# Fitting a nanobody to a DUF934 domain-containing protein

How do you grip a surface made largely of loops? That is the problem posed by our target, a DUF934 domain-containing protein from Rhodobacterales. The site mixes exposed backbone, charges of both signs and a few aromatic rings, and a binder that displaces water from its polar groups has to offer something in return.

Every structure and outcome you will meet here is a model's prediction, and none has been measured.

Here is the target: MTQIVTSAGFTPDKFADAPLVSLAEYQGTGALLMSLEDEISEVAGHFDTLNLIVVPFPKSADGRGFSIARSLRELGFSGYLRARGHVLVDQFRAALRCGFDDVEISGEQAQRNPEAQWRAVPFDQSYQTRITNRDARP

And here is our starting nanobody: QGQLVESGGGLVQPGGSLRLSCADAGDNFRYWNMAWYRQAPGKERELVARINIDGNTEYADFVKGRFTISRDNAKSTLYLQMNSLKPEDTAMYYCARERYRGNRPVYWGQGTRVTVSA

Predicted starting complex, target first:
Amino acid sequence: MTQIVTSAGFTPDKFADAPLVSLAEYQGTGALLMSLEDEISEVAGHFDTLNLIVVPFPKSADGRGFSIARSLRELGFSGYLRARGHVLVDQFRAALRCGFDDVEISGEQAQRNPEAQWRAVPFDQSYQTRITNRDARP
Amino acid sequence: QGQLVESGGGLVQPGGSLRLSCADAGDNFRYWNMAWYRQAPGKERELVARINIDGNTEYADFVKGRFTISRDNAKSTLYLQMNSLKPEDTAMYYCARERYRGNRPVYWGQGTRVTVSA
């Protein structure tokens, strides 16, 4: 069972029953599970109908997922963007800055890295708002 | 890609009620933020209410508690319960899909007419 991580902490998966299809199978419905080799310009051709894109992270050292997210947002993707796989706690803020809305991790990782580790620790009472504008912005 | 089809409009007396429905023929309804807009003759289309995928709602100031937006993801249907209707609510009412970021409509239904007059 996987765990969804947002800026608000661990949350239920609002897309648990979403059908995920590959780019080759995408026909204007469903949600996209990208391959790291997918052409970003081809994905952008579907932005009018896409509302959820899942980008795989097969290992934490693989930075392609971050570059993909930045490219998708730069090309105008305004739907929901999820990072799925091996995303470290230390990478969470970078993932949000690259344009991801949440991260999906394994149950095993959620046990090793409980919810408190994923949350920003405020330095003062306004620190969370200043450094984590994602919590104050939809 | 499914079309959006509004229904439930009609002629109603001031103070009356209507329930608008918007059926989404596609299979992606639950993944969209949804909204109702309206347009009176000669006026710009304006937001009435929106509901995001988490169920959180936003209402235009003129609604003042008279309307309630809701969604039924199992039926792929958006609703607008309109109570205490006034003549100034007379307009074409449109449902829309909005993207998760940047509350902008990207897809519109054909509209359903609401007329409030004695």

Numbering runs sequentially along each chain, not by an antibody scheme. Each trial alters the best design so far, which we call the reference.

## Trial 1: R99Q

We begin in the binder's CDR3, where R99 hydrogen-bonds to the backbone of target F47 and to target S78. With glutamine there, predicted affinity increases, and the variant becomes the reference. Q99 bonds to the backbone of target F47 and L50, while binder R104 gains a salt bridge to target D48. A neutral amide may suit this stretch of backbone because it sheds water more cheaply than a charged group does.

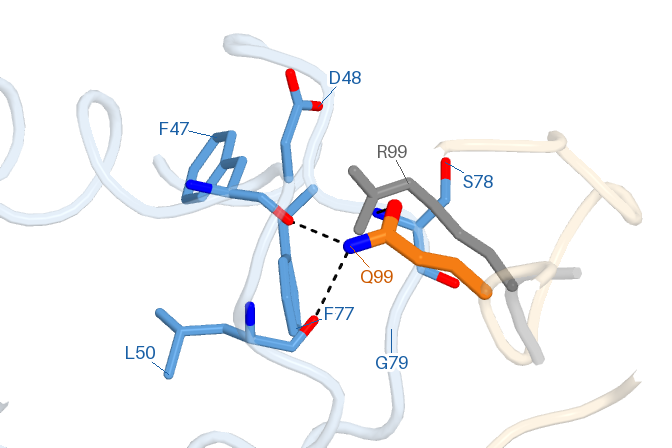
R99Q near target F47, L50 and S78, with the old side chain gray, the new one orange and target residues blue. The close-ups each come from a single predicted structure, whose polar contacts are dashed; the discussion ignores those that don't recur across predictions.

## Trial 2: Q99I

Now that glutamine, with its bonds to the target backbone, becomes isoleucine. The calculation disfavors the substitution. I99 still rests against target S78, but a hydrocarbon side chain cannot make those hydrogen bonds, which probably explains the loss.

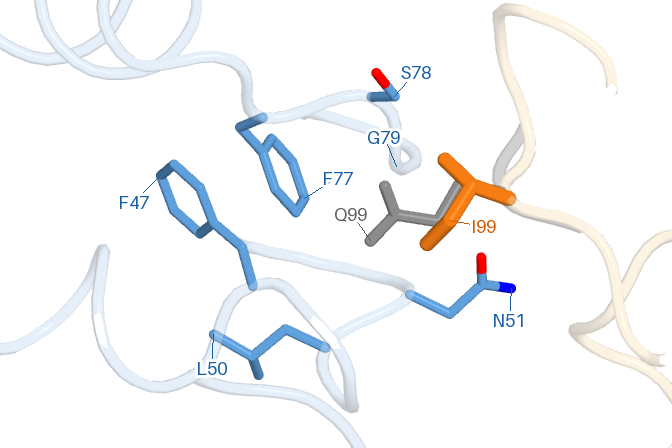
Q99I beside target F47, L50 and S78.

## Trial 3: E98L

Next door in CDR3, E98 has no lasting contact with the target. Leucine here is predicted to be helpful, and we carry it forward. L98 only grazes target N51. Elsewhere, binder N28 gains a bond to the backbone of target T29, and binder D54 loses its salt bridge to target K14. These contacts offer no clear explanation.

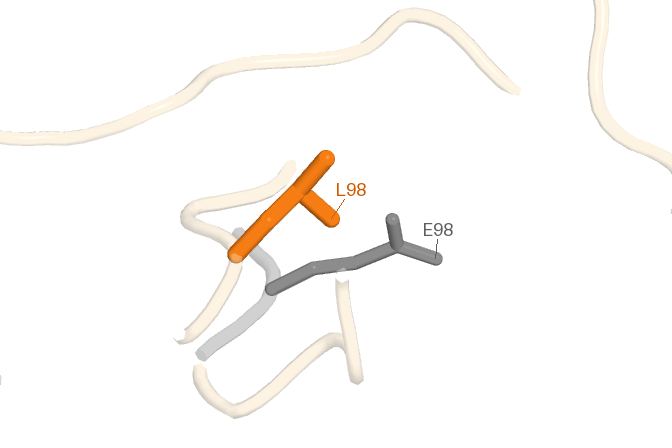
E98L, with no target residue near enough to draw.

## Trial 4: R101Y

R101 in CDR3 forms a salt bridge with target D101, bonds to the backbone of target G99 and pairs backbones with target S78, all close to the positive target R73. What about tyrosine? Predicted affinity decreases. Y101 hydrogen-bonds to target D101 and reaches target Y127, Q128 and I131, but the added packing apparently cannot repay the lost salt bridge and G99 bond.

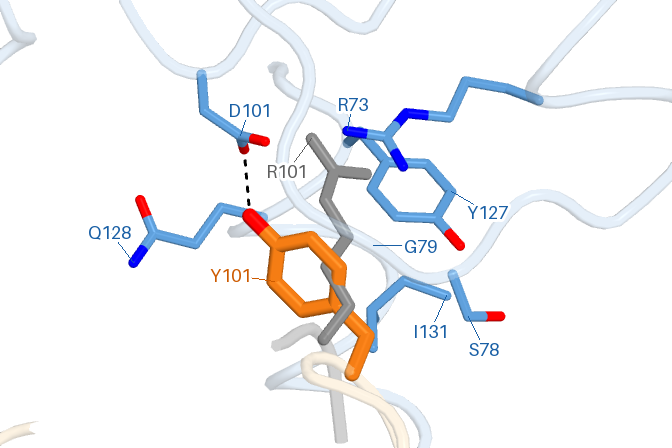
R101Y among target S78, D101, Y127, Q128 and I131.

## Trial 5: Q99D and R101L

Aspartate replaces the backbone-binding Q99, and leucine replaces R101, the partner of target D101. The pair is strongly disfavored by the calculation, which finds no reliable placement for the binder. Lost polar contacts are a plausible cause, though we cannot divide the blame.

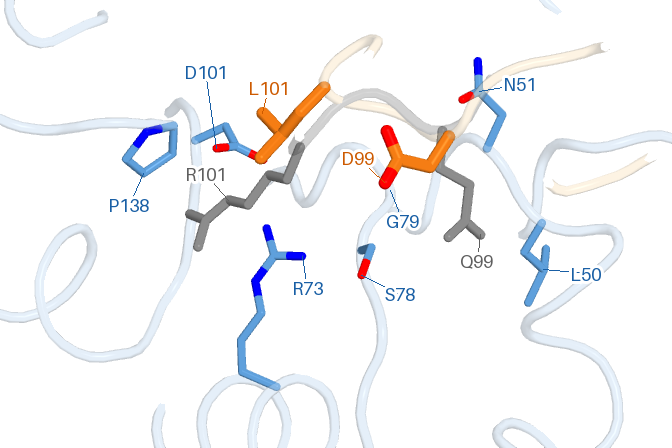
Q99D and R101L laid onto the reference's pose, near target L50, S78 and D101.

## Trial 6: Q99K

Lysine can also donate hydrogen bonds, as Q99 does at target F47 and L50. This substitution is predicted to be very harmful. K99 keeps those bonds, although binder N28 and V106 lose contacts. As with the original arginine, the cost may lie in taking a positive charge out of water.

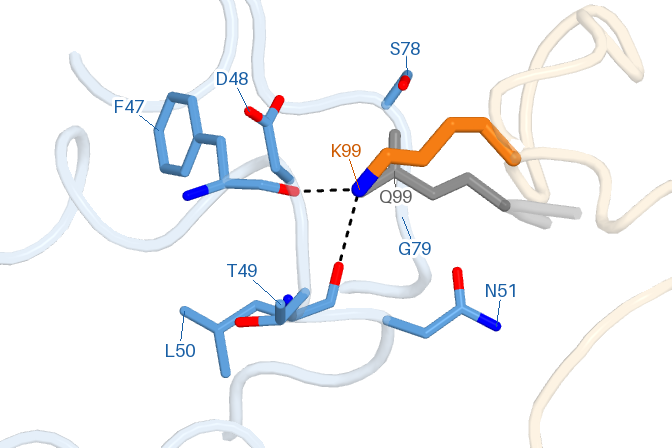
Q99K near target F47, L50 and S78.

## Trial 7: N28D and D54E

In CDR1, N28 bonds to the backbone of target T29, and in CDR2, D54 just brushes target K14. Changing them to aspartate and glutamate, respectively, is favored by the calculation, and both enter the reference. D28 hydrogen-bonds to target T29, N51 and the G30 backbone, while the longer E54 forms a salt bridge with K14. Binder Q99 also gains a bond to the backbone of target G79. Either substitution, or both, could be responsible.

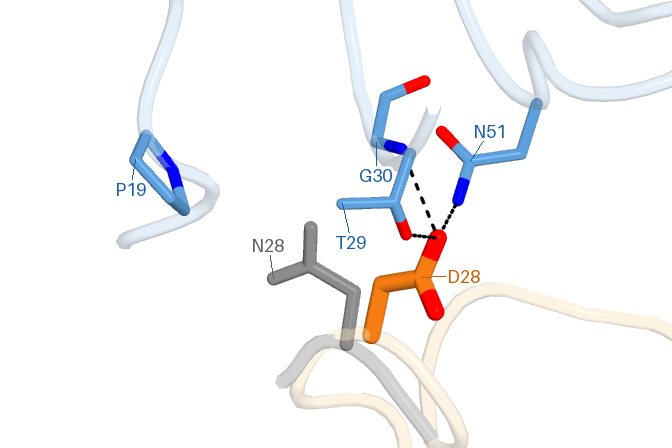
N28D with target T29, G30 and N51.

## Trial 8: R104Y

R104 in CDR3 makes a salt bridge to target D48 and a hydrogen bond to target S78. Put tyrosine there, and predicted affinity decreases sharply. Y104 finds no stable partner, and binder Q1 and D28 lose contacts too. The arginine's charge and reach probably help secure this side of the interface.

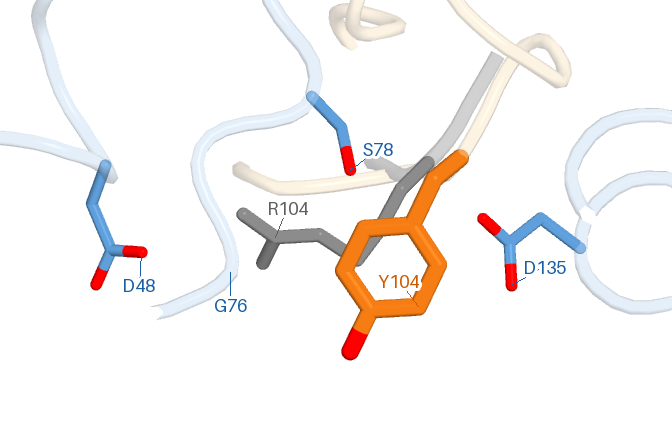
R104Y near target D48 and S78.

## Trial 9: Y31V and Y100L

Y31 in CDR1 lies against target F15 and A18 and bonds to the backbone of A16 and A18. Y100 in CDR3 covers target G79, Y80 and D101. Exchanging them for valine and leucine is predicted to be very harmful, and no dependable binding geometry emerges. Smaller aliphatic groups may fail to replace the rings and hydroxyls, but neither substitution is isolated here.

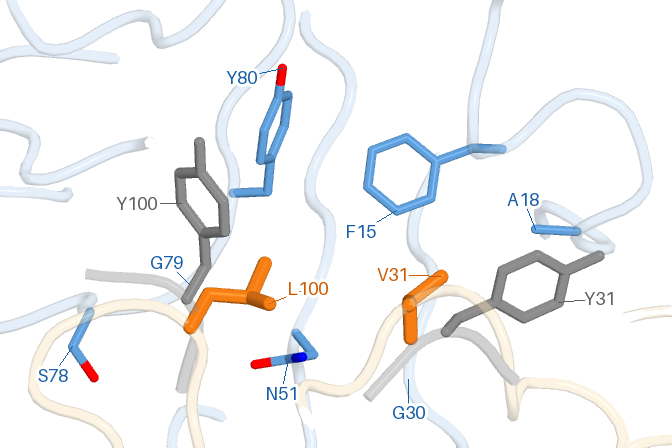
Y31V and Y100L with target F15, A18, G79 and Y80.

## Trial 10: I53F

I53 in CDR2 sits against target K14 and F15. The calculation disfavors phenylalanine in its place. F53 touches the same residues, while binder D28 loses its bonds to target T29 and N51. Perhaps the larger ring nudges the binder out of position.

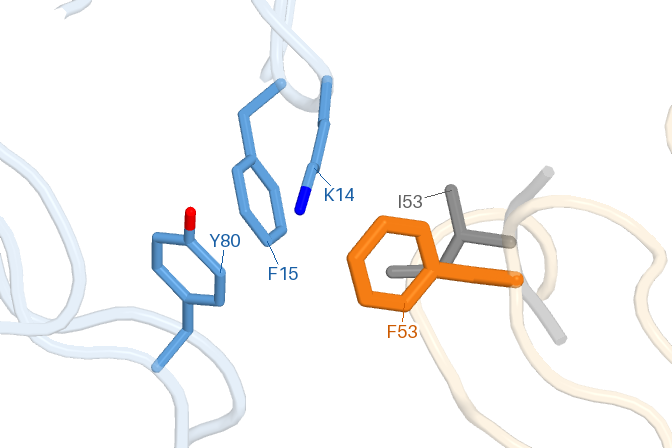
I53F beside target K14, F15 and Y80.

## Trial 11: R101T

We return to R101, with its links to target D101 and G99, and try threonine. Predicted affinity decreases steeply. T101 hydrogen-bonds to target D101 and the G79 backbone, but the salt bridge and G99 bond are gone. A short, neutral side chain seems a poor substitute.

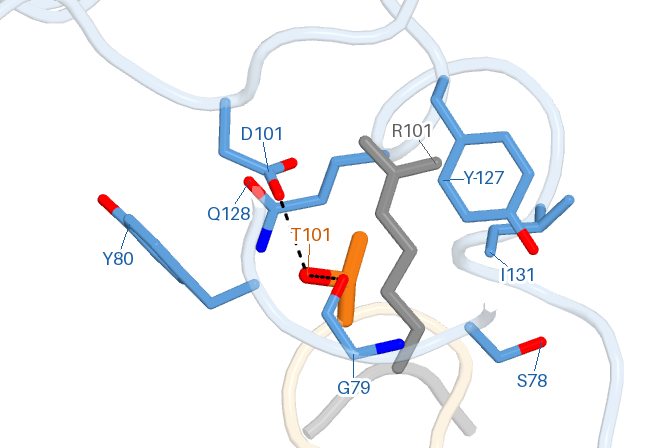
R101T near target S78, G79, D101 and Y127.

## Trial 12: R101K

Suppose we keep the positive charge that R101 offers target D101, using lysine. The calculation strongly disfavors it. K101 retains the salt bridge but loses the bond to target G99 and the packing against target R73, whose charge remains close. This suggests that arginine's flat guanidinium group, with its several donors, matters beyond its charge.

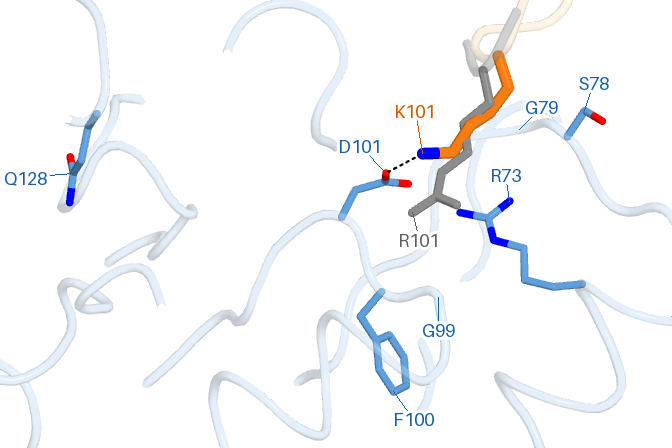
R101K with target R73, G99 and D101.

## Trial 13: R101K and R104K

Now lysine replaces both R101 and R104, the partners of target D101 and D48. Together they are predicted to be very harmful. K101 again misses target G99, and K104 holds no persistent contact. Since R101K alone is already costly, we cannot say what R104K adds.

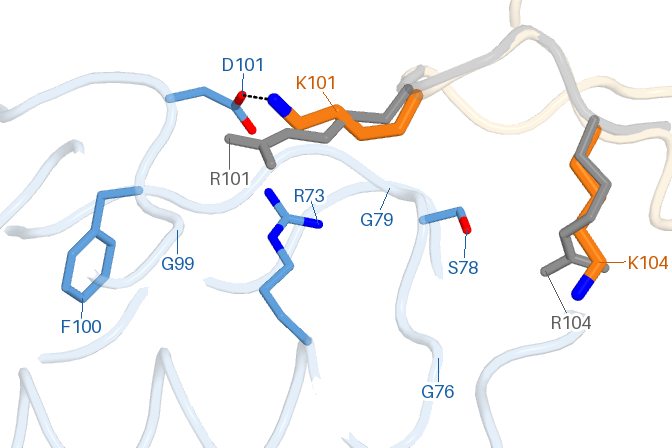
R101K and R104K, with target R73, S78, G99 and D101.

## Trial 14: Y31Q

Glutamine takes the place of Y31, which contacts target F15 and the backbone of A16 and A18. The result is a large decrease in predicted affinity. Q31 still touches F15 and A18, but the bonds to A16 and A18 disappear. Tyrosine's rigid ring probably delivers its hydroxyl where glutamine cannot easily reach.

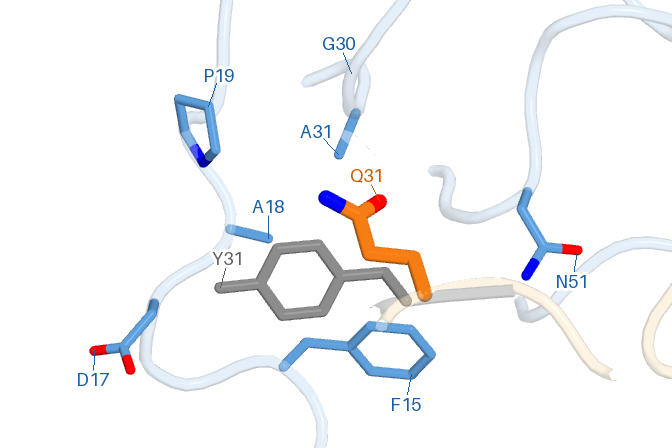
Y31Q near target F15, A18 and N51.

## Trial 15: V106Y

V106 in CDR3 leans on target D48. Tyrosine here is strongly disfavored by the calculation. Y106 still meets D48, so the local contact does not explain the result. Binder D28 loses contacts with target T29, G30 and N51, hinting that the added bulk shifts the binder.

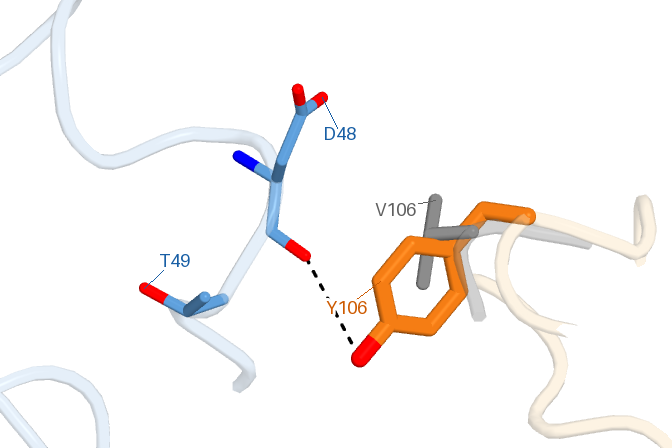
V106Y beside target D48 and T49.

## Trial 16: R101E

R101 lies near both the target's positive R73 and its negative D101. What if we reverse its charge? Glutamate is predicted to be very harmful. E101 keeps the backbone pairing with target S78, but loses the links to D101 and G99 and forms no salt bridge with R73. The target's acid appears to be the more important neighbor.

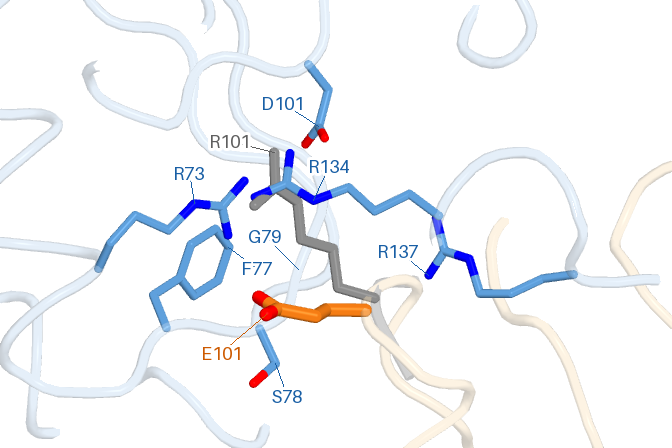
R101E with target R73, S78 and D101.

## Trial 17: Q99F and R101D

Phenylalanine replaces Q99, bonded to the backbone of target F47, L50 and G79, and aspartate replaces R101, paired with target D101. Predicted affinity decreases greatly, and the binder cannot be placed with confidence. Lost hydrogen bonds, crowding and charge repulsion could all contribute.

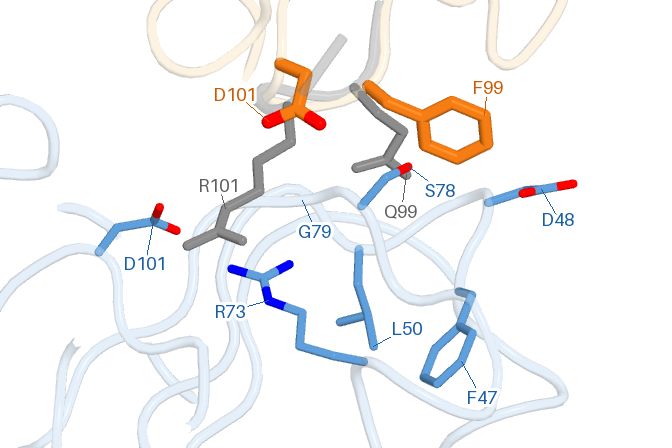
Q99F and R101D laid onto the reference's pose, near target F47, L50, R73 and D101.

## What this target wants from a binder

The best design carries N28D, D54E, E98L and R99Q. The calculation strongly favors it over the start and models its interface with confidence.

Here is its sequence: QGQLVESGGGLVQPGGSLRLSCADAGDDFRYWNMAWYRQAPGKERELVARINIEGNTEYADFVKGRFTISRDNAKSTLYLQMNSLKPEDTAMYYCARLQYRGNRPVYWGQGTRVTVSA

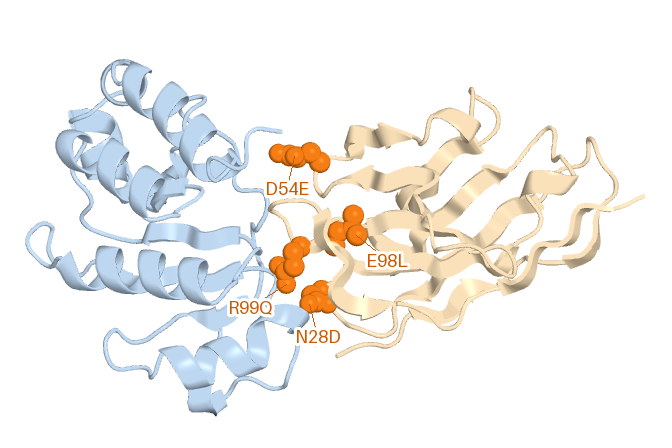
The final complex, with the target pale blue, the binder pale orange and the substituted side chains as orange spheres.

So what should you take away? The predictions favor a CDR3 that satisfies the target's backbone and pairs with its acids. At binder position 99, that means a neutral hydrogen-bonding amide. At 101 it means arginine, which alone among the residues tried reaches both target D101 and G99. Arginine is also preferred at 104, facing target D48, and leucine beats glutamate at 98 for reasons that remain unclear.

In the other loops, the predictions favor tyrosine at 31, bonded to the target backbone, and the combination of D28 and E54, facing target N51 and K14 respectively. Binder W32 and Y100 supply packing, though neither is tested alone.

They argue against a positive or purely hydrocarbon side chain at 99, against treating lysine as equivalent to arginine at 101, and against enlarging the binder's compact I53 or V106 into aromatic residues. On this modelled surface, the placement of hydrogen bonds seems to count for more than added bulk or charge alone.